Reading the exposed strand of a PepSY domain, one mutation at a time

The surface in question is an exposed strand with a greasy face and an acidic stretch, flanked by helical residues that add more greasy side chains. It belongs to a PepSY domain-containing protein from the Rhizobium/Agrobacterium group. The binder is a nanobody, which covers this surface with its three CDR loops. Everything said here about structure or binding comes from computation; nothing has been measured.

Target sequence: MVRPQVLDGVKSGRYRSLREVLANVNMPEGSRLIDVDLRHMTGGDFYLLTIKDVSGRFRTLKVDARTGKPP

Starting nanobody: QVQLQESGGGLVQAGGSLKLSCTASGLTSDLLIMGWFRQIARKKREFVASIILVTSSTNYLDSVKGRFIISRDDAKNTLYLQMNSLKPEDTAVYYCAAKELRYRGGPPYAYDYWGQGTQVTVSS

Structure prediction before any mutation:
């Protein structure tokens, strides 16, 4: 099975853009964004945001790519 | 496809400065992250610095914080690494790398595109 490319979803308006998602996500104070992936998972397509918190630990925040909100 | 070409390497005395450039060309892409890696002789390639293109959020290897500054010029599709207070330990081949936002199941932090590298040599 060939899935449509992620970029087609963003360009077509199916997904909220990463810029829009980041503007609305509630990042823990002092954390920094390190990486982003977009994946198909049970329940839909999600942005997975890897952050480094103030303690230096990596955490992953999950955001629904269609709504721009947490699951 | 994206092609990356580094320039700006060379020989410099300890305490000196160099500025590396990396020009990106190729298909229109949604590049997400660009960064610099280095390979010290006979060691594995190590991360040096990165920038998230959407936010300009940066991350640095601890040993280069305060000495190296990553930046970019979007109009020229060029990434920079300003290297100050250079030490002999910074001697390495420096690689530019880029990651695009795409659907994948690979490991985190995997970069998709790599330049051929530019040599930086810091003499004592």
């Amino acid at each position: 099975m060939v899935r449509p490319q992620v970029l087609d979803g963003v360009k077509s308006g199916r997904y909220r853009s990463l810029r829009e998602v980041l503007a609305n996500v509630n990042m823990p104070e002092g954390s920094r964004l390190i990486d982003v992936d977009l994946r198909h998972m049970t329940g839909g397509d999600f942005y997975l945001l890897t952050i480094k918190d103030v303690s230096g630990r990596f955490r992953t925040l999950k955001v629904d790519a269609r709504t721009g909100k947490p699951p | 496809q994206v092609q990356l070409q580094e320039s700006g390497g060379g020989l410099v005395q300890a305490g000196g400065s160099l500025k590396l450039s990396c020009t990106a060309s190729g298909l229109t892409s949604d590049l997400l992250i660009m960064g610099w890696f280095r390979q010290i002789a006979r060691k594995k390639r190590e991360f040096v610095a990165s920038i998230i293109l959407v936010t300009s959020s940066t991350n640095y290897l601890d040993s280069v914080k305060g000495r190296f500054i990553i930046s970019r010029d979007d109009a020229k599709n060029t990434l920079y690494l300003q290297m100050n207070s250079l030490k002999p330990e910074d001697t390495a081949v420096y690689y530019c790398a880029a990651k695009e936002l795409r659907y994948r199941g690979g490991p985190p932090y995997a970069y998709d595109y790599w330049g051929q590298g530019t040599q930086v040599t810091v003499s004592s």

Residues are numbered sequentially along each chain. On the target, the strand runs through R32, L33, I34, D35, V36, D37, L38, R39 and H40, with V6, L7, L18 and R19 beside it. On the binder, CDR2 lays I52 on L33 and I34, while S57, T58 and N59 form hydrogen bonds near R32 and L33. CDR3 brings K99 to the acids D35 and D37, and L101 and Y103 to the greasier neighbours. The starting design is the first reference, and a mutation is kept only if the variant ranks above the reference.

Trial 1. Problem: Would L101K, in CDR3, likely compromise the hold of the binder on the target? Solution: Yes, the prediction is a weaker hold, and the starting design stays the reference. L101 rests on the target's V6, V36 and D37. The model does not settle on a trustworthy placement for K101, so its new contacts are unknown. A likely reason is polarity: a charged lysine is a poor stand-in for leucine against two valines.

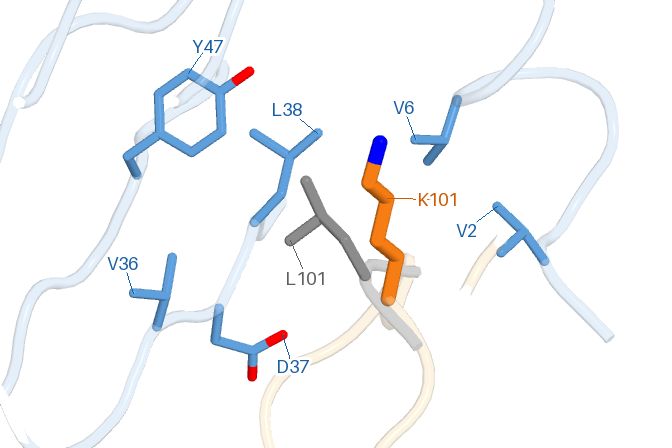
L101K, with the old side chain in gray, the new one in orange and target residues including V6, V36 and D37 in blue. Throughout, dashed lines are the polar contacts of just the one model drawn; some don't hold up in repeat predictions, and the text doesn't count them.

Trial 2. Problem: Classify the effect of I33F/N59L/Y103W, one mutation in each CDR, on interface affinity: enhancing, neutral, or detrimental? Solution: Detrimental, by prediction, so the reference is unchanged. I33 sits against D35, N59 hydrogen-bonds to R32 and packs on I34, and Y103 spreads over R3, V6, L38, R39 and H40. The variant's pose is too uncertain to show what replaces these contacts. Leucine's side chain cannot form the hydrogen bond that asparagine made, which may contribute, but the three changes cannot be separated.

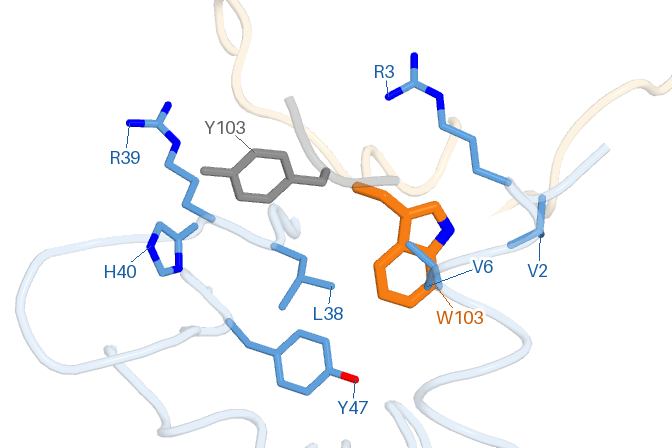
Y103W beside the target's R3, V6, L38, R39 and H40.

Trial 3. Problem: When you have a moment, I would like to know how the K99H/L101V/Y109W variant, all CDR3, compares with the starting design in its affinity for the target. Solution: It is predicted to fall short of the reference, which stays in place. K99 forms salt bridges with D35 and D37, L101 covers V6, V36 and D37, and Y109 packs on I34, D35 and T50 while its backbone hydrogen-bonds to D35. No reliable arrangement emerges for the new side chains. Histidine carries less positive charge than lysine under most conditions, so a weaker pull on the two acids is one plausible cause among three mutations.

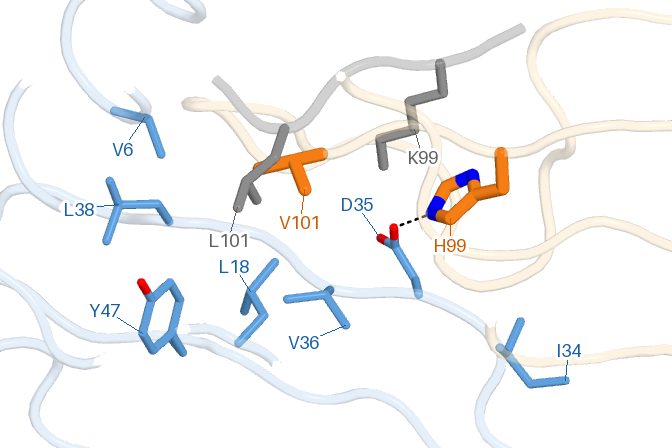
L101V and K99H near the target's V6, D35, V36 and D37.

Trial 4. Problem: In the computational model, does T55N/Y103V, one mutation in CDR2 and one in CDR3, tighten or loosen the complex with the target? Solution: It tightens the modelled complex, and this variant becomes the new reference. N55 remains at the edge, just reaching L22 and L33. V103 keeps only L38 and H40 from the tyrosine's wider footprint. Elsewhere, V54 now also packs on L18, K99's side chain hydrogen-bonds to the backbone of V36, and the backbones of R104 and L38 pair. The smaller valine may make room for these gains, though the two mutations were not tested apart.

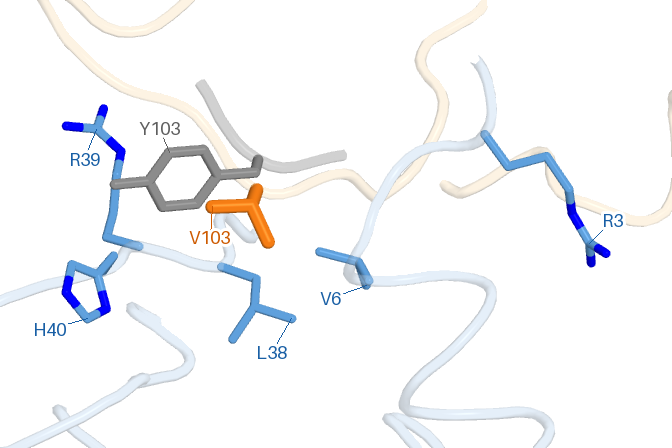
Y103V against the target's L38 and H40, with R3, V6 and R39 nearby.

Trial 5. Problem: What consequence does I52T/G106S, in CDR2 and CDR3, have for the binding of the binder to the target? Solution: Binding is predicted to become weaker, and the T55N/Y103V design remains the reference. I52 packs on L33 and I34, and the backbone of G106 hydrogen-bonds to R39. The variant has no pose firm enough to say which of these survive. Threonine is smaller and more polar than isoleucine, so it probably covers the greasy pair less well; the share owed to G106S is unknown.

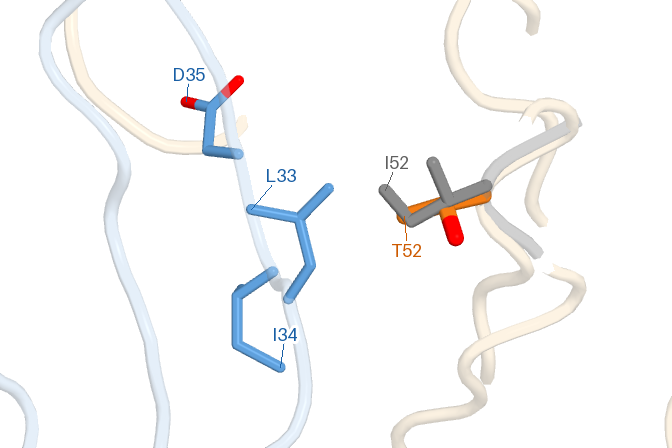
I52T facing the target's L33, I34 and D35.

Trial 6. Problem: Any binding penalty from I52P, a single change in CDR2? Solution: Yes, a large one is predicted, and the reference does not move. The isoleucine's contact with L33 and I34 is the one at stake. What P52 touches instead cannot be read with confidence. Proline has a smaller side chain, so it likely offers less greasy surface to the strand. Because nothing else changed, the loss belongs to this position.

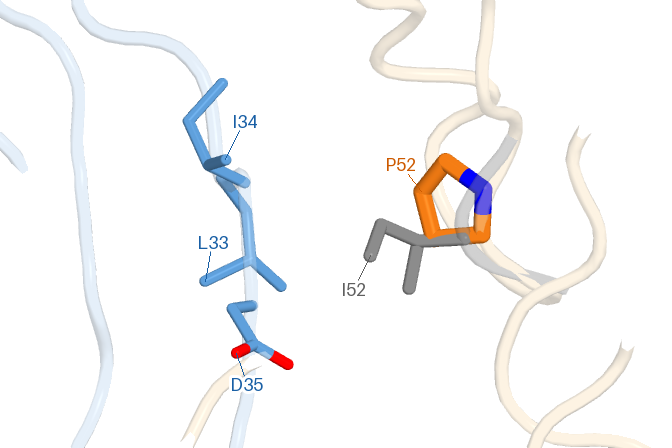
I52P laid onto the earlier pose, near the target's L33, I34 and D35.

Trial 7. Problem: Would N55L/T58I/N59Q, all in CDR2, likely compromise the hold of the binder on the target? Solution: Yes, a weaker hold is predicted, so the reference carries on. N55 only grazes L22 and L33. T58 hydrogen-bonds to R32 through both backbone and side chain, and N59 packs on I34. The replacements have no dependable placement. Isoleucine's side chain cannot hydrogen-bond to R32 as threonine's does, which may explain part of the loss, but the three mutations arrive together.

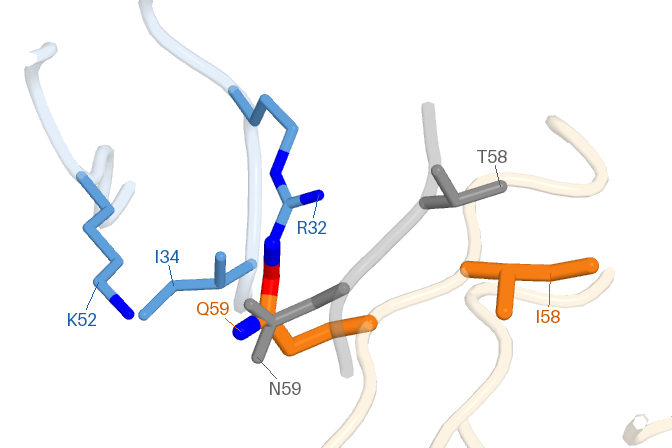
N59Q and T58I near the target's R32, I34 and K52.

Trial 8. Problem: Classify the effect of I52R/G106I/P108T, spanning CDR2 and CDR3, on interface affinity: enhancing, neutral, or detrimental? Solution: Strongly detrimental, according to the prediction, and the reference holds. I52 covers L33 and I34, G106 gives a backbone hydrogen bond to R39, and P108 lies at the margin by D37 and R39. The model offers no convincing pose for the variant. Placing a charged arginine where isoleucine met two greasy residues is a probable contributor, but the CDR3 changes could matter too.

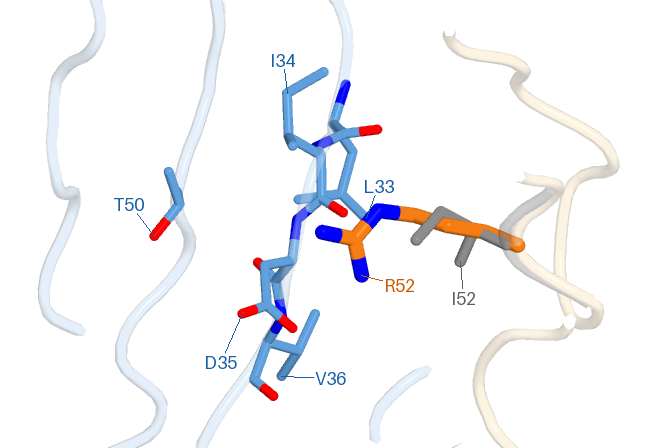
I52R laid onto the earlier pose, among the target's L33, I34, D35, V36 and T50.

Trial 9. Problem: I would also like to know how the I52K/S57N/P108K variant, with two mutations in CDR2 and one in CDR3, compares with the reference in its affinity for the target. Solution: It is predicted to fall far short, and the reference is kept. I52 again loses its place on L33 and I34, S57's side chain hydrogen-bonds to the backbone of L33, and P108 is peripheral. Where the new residues settle is unclear. Lysine, like arginine, brings charge to a greasy patch, which probably hurts, though the blame cannot be divided.

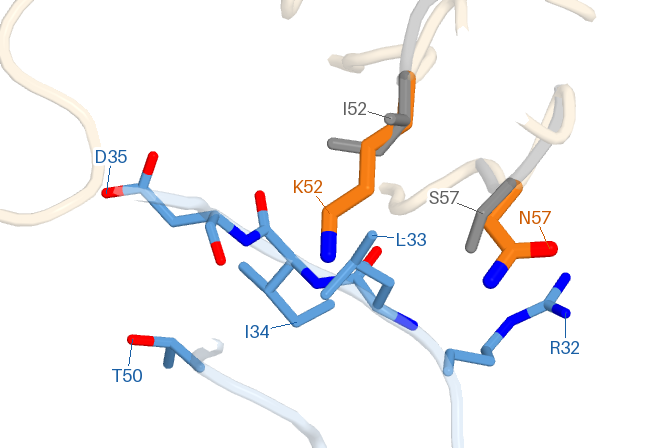
I52K and S57N laid onto the earlier pose, near the target's R32, L33, I34 and D35.

Trial 10. Problem: In the computational model, does I33Y/V54Y, in CDR1 and CDR2, tighten or loosen the complex with the target? Solution: It loosens the modelled complex severely, and the reference stands. I33 packs on D35. V54 packs on L18 and R19, and its backbone hydrogen-bonds to R19. The variant's own contacts cannot be trusted. Two bulky tyrosines may simply be too large for the space that isoleucine and valine occupied; which one costs more is not shown.

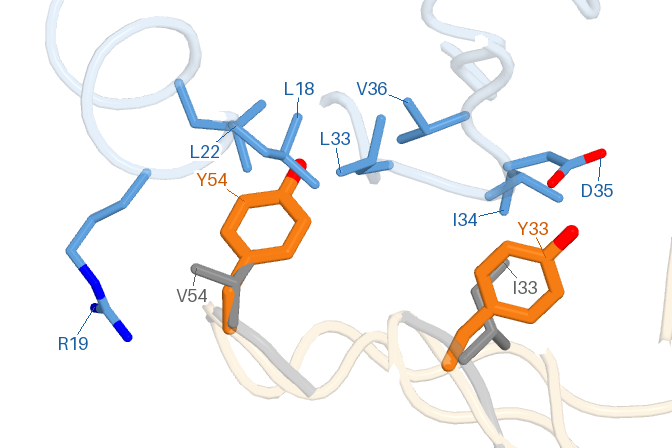
V54Y and I33Y laid onto the earlier pose, near the target's L18, R19 and D35.

Trial 11. Problem: What consequence does K99T/L101N/P108K, all in CDR3, have for the binding of the binder to the target? Solution: Binding is predicted to become much weaker, with no change of reference. K99 has salt bridges to D35 and D37 and a side-chain hydrogen bond to the backbone of V36. L101 in this reference packs on L18 and Y47, and P108 skims D37 and R39. The new contacts remain unresolved. Threonine lacks the positive charge that answers the two acids, a likely part of the loss alongside the other two mutations.

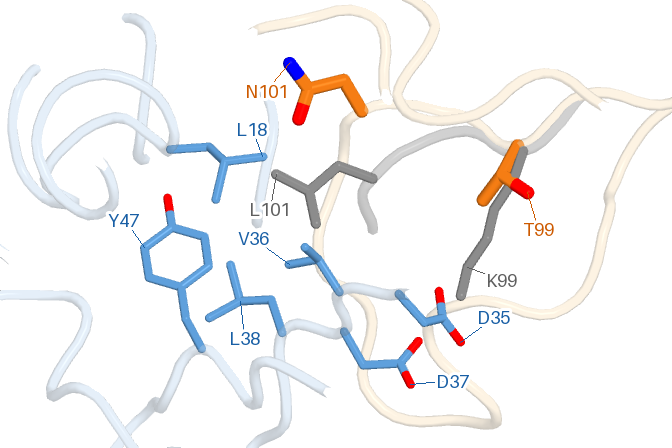
L101N and K99T laid onto the earlier pose, near the target's L18, D35, D37 and Y47.

Trial 12. Problem: Any binding penalty from D30I/K99E, in CDR1 and CDR3? Solution: Yes, a penalty is predicted, and the T55N/Y103V design is still the reference. The binder takes up a different pose. D30 had packed on L7; I30 packs on L33 instead and pairs with it backbone to backbone. E99 keeps no lasting contact, whereas K99 held D35 and D37. A negative glutamate would be expected to repel those acids, but D30I changed at the same time.

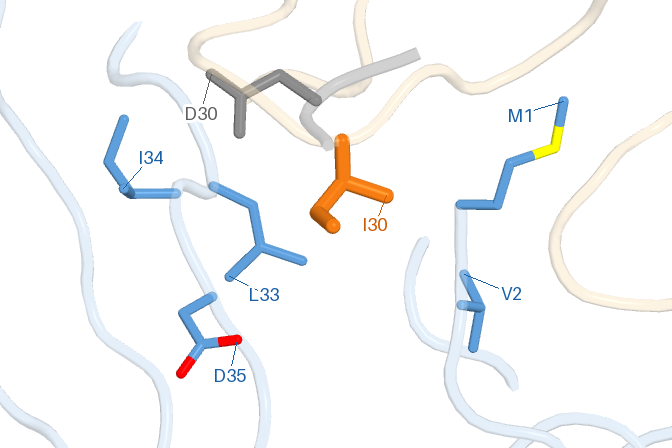
D30I, with the old binder laid onto the new pose, near the target's L33, I34 and D35.

Trial 13. Problem: Would R104G, a single change in CDR3, likely compromise the hold of the binder on the target? Solution: Unlikely; the hold is predicted to tighten, and the R104G design becomes the new reference. R104's salt bridge with D37 disappears, while the backbone pairing with L38 remains. K99 gives up its hydrogen bond to the backbone of V36. In return, L101 pairs with V6 through its backbone and packs on V36, and R102's side chain hydrogen-bonds to the backbone of R3. The small glycine may let the loop make these contacts, which appear to outweigh the lost charge pair.

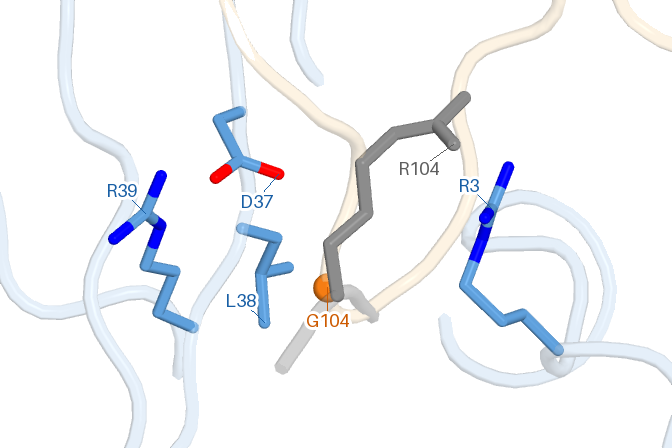
R104G beside the target's R3, D37, L38 and R39.

Trial 14. Problem: Classify the effect of E100R, alone in CDR3, on interface affinity: enhancing, neutral, or detrimental? Solution: Detrimental, as predicted, so the R104G design remains the reference. E100 only brushed Q5, whereas R100 packs on it properly. Against that gain, the neighbouring R102 stops packing on P4. One contact is exchanged for another, and the contacts do not clearly explain why the balance is unfavourable.

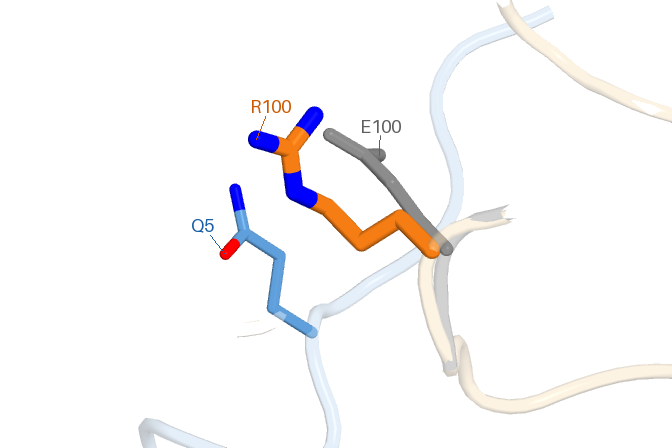
E100R reaching the target's Q5.

Trial 15. Problem: Could you also tell me how the G105K variant, another single CDR3 change, compares with the reference in its affinity for the target? Solution: It is predicted to fall short of the reference, which is retained. G105's backbone hydrogen bond to R3 is lost, and K105 merely comes near R39. L101 no longer pairs with V6, and R102 loses both its hydrogen bond to the backbone of R3 and its packing there. Lysine and the target's R39 are both positive, so repulsion may be part of the cost.

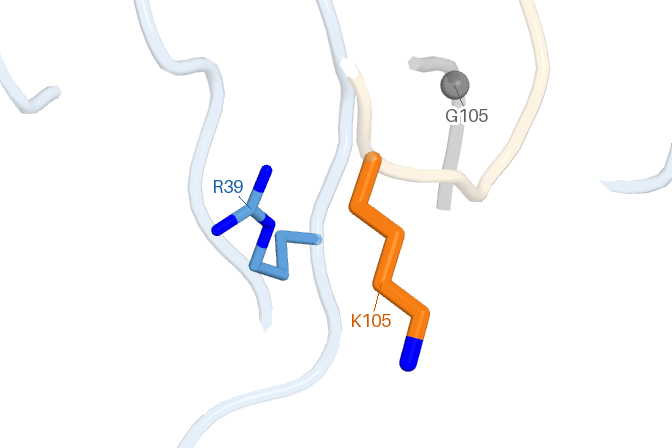
G105K, with the old binder laid onto the new pose, near the target's R39.

Trial 16. Problem: In the computational model, does E100R/G106S, both in CDR3, tighten or loosen the complex with the target? Solution: It loosens the modelled complex, and the R104G design is kept. S106 gains hydrogen bonds to D37 from backbone and side chain, but R100 finds no steady partner. The pose shifts: M34, L53 and D74 now meet M1, while D30 leaves L7, S57 loses the backbone of L33 and L101 stops pairing with V6. The new contacts seem not to repay the lost ones, and neither mutation can be singled out.

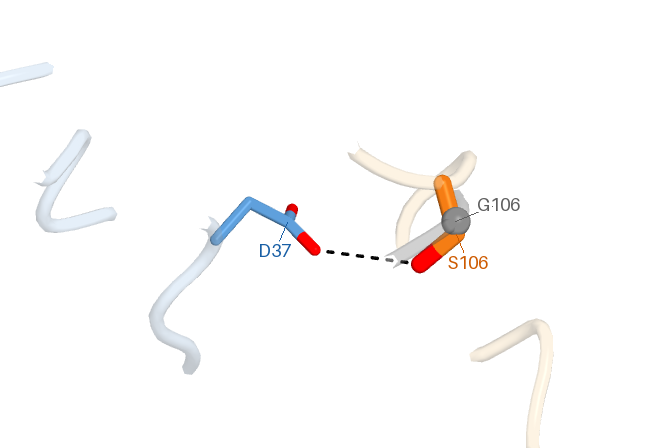
G106S beside the target's D37.

Trial 17. Problem: What consequence does I33A/E100R/P107G, one mutation in CDR1 and two in CDR3, have for the binding of the binder to the target? Solution: Binding is predicted to become stronger, and this variant becomes the reference. A33 drops the contact with D35, but L32 and P108 now pack there. R100 packs on V2 and its side chain hydrogen-bonds to that residue's backbone. G107 still only grazes D35, and G104's backbone gains a hydrogen bond to D37. L101's pairing with V6 and R102's contacts with R3 are lost. The smaller alanine and glycine may help the loops resettle, but the set was tested only together.

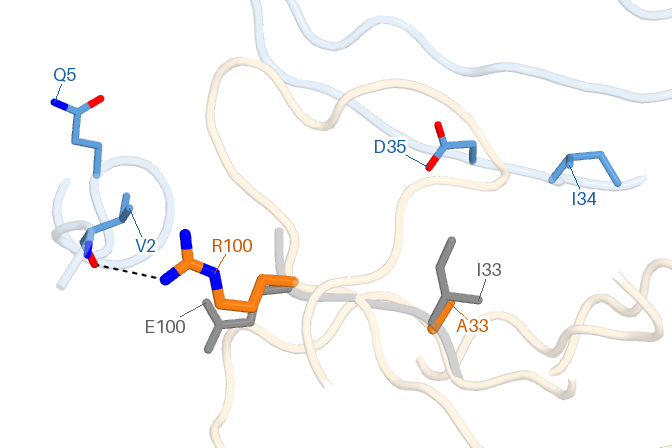
E100R and I33A near the target's V2, Q5, I34 and D35.

The overall best is therefore the trial 17 design: the starting nanobody with I33A, T55N, E100R, Y103V, R104G and P107G. It is predicted to bind far better than the start, and its modelled interface is confident.

Final nanobody: QVQLQESGGGLVQAGGSLKLSCTASGLTSDLLAMGWFRQIARKKREFVASIILVNSSTNYLDSVKGRFIISRDDAKNTLYLQMNSLKPEDTAVYYCAAKRLRVGGGGPYAYDYWGQGTQVTVSS

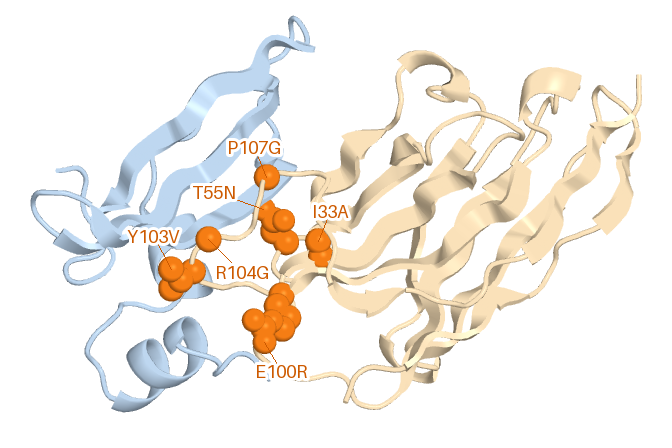
The whole final complex, with the target in pale blue, the binder in pale orange and the side chains that differ from the start as orange spheres.

What does this target want from a binder? Above all, the predictions favor a greasy side chain at position 52, lying on the target's L33 and I34. Proline alone fails there, and threonine, arginine and lysine fail in company. Position 101 favors leucine near V6, L18 and V36: lysine alone is worse, and the sets containing valine or asparagine also lose. Position 99 favors a positive charge facing D35, since every set that replaces the lysine ranks lower.

Along the CDR2 edge, the safer course is to keep S57, T58 and N59, whose polar groups serve R32, K52 and the backbone of L33, and to keep a compact valine at 54 near L18 and R19. These lessons rest on combined mutations, so they are softer.

In CDR3, small residues do well. Glycine at 104 is favored on its own evidence, even at the price of a salt bridge, and lysine at 105 is disfavored on its own. Valine at 103 appears in a winning pair, while tryptophan there appears in a losing set. G106 and P108 are best left alone, as every set that changes them loses. At position 33, alanine belongs to a winning set, and the larger phenylalanine and tyrosine to losing ones.

Position 100 carries a caution: arginine loses alone and with G106S, yet wins beside I33A and P107G. Its value seems to depend on its surroundings, so a mutation that fails once may merit another try after the loops around it change.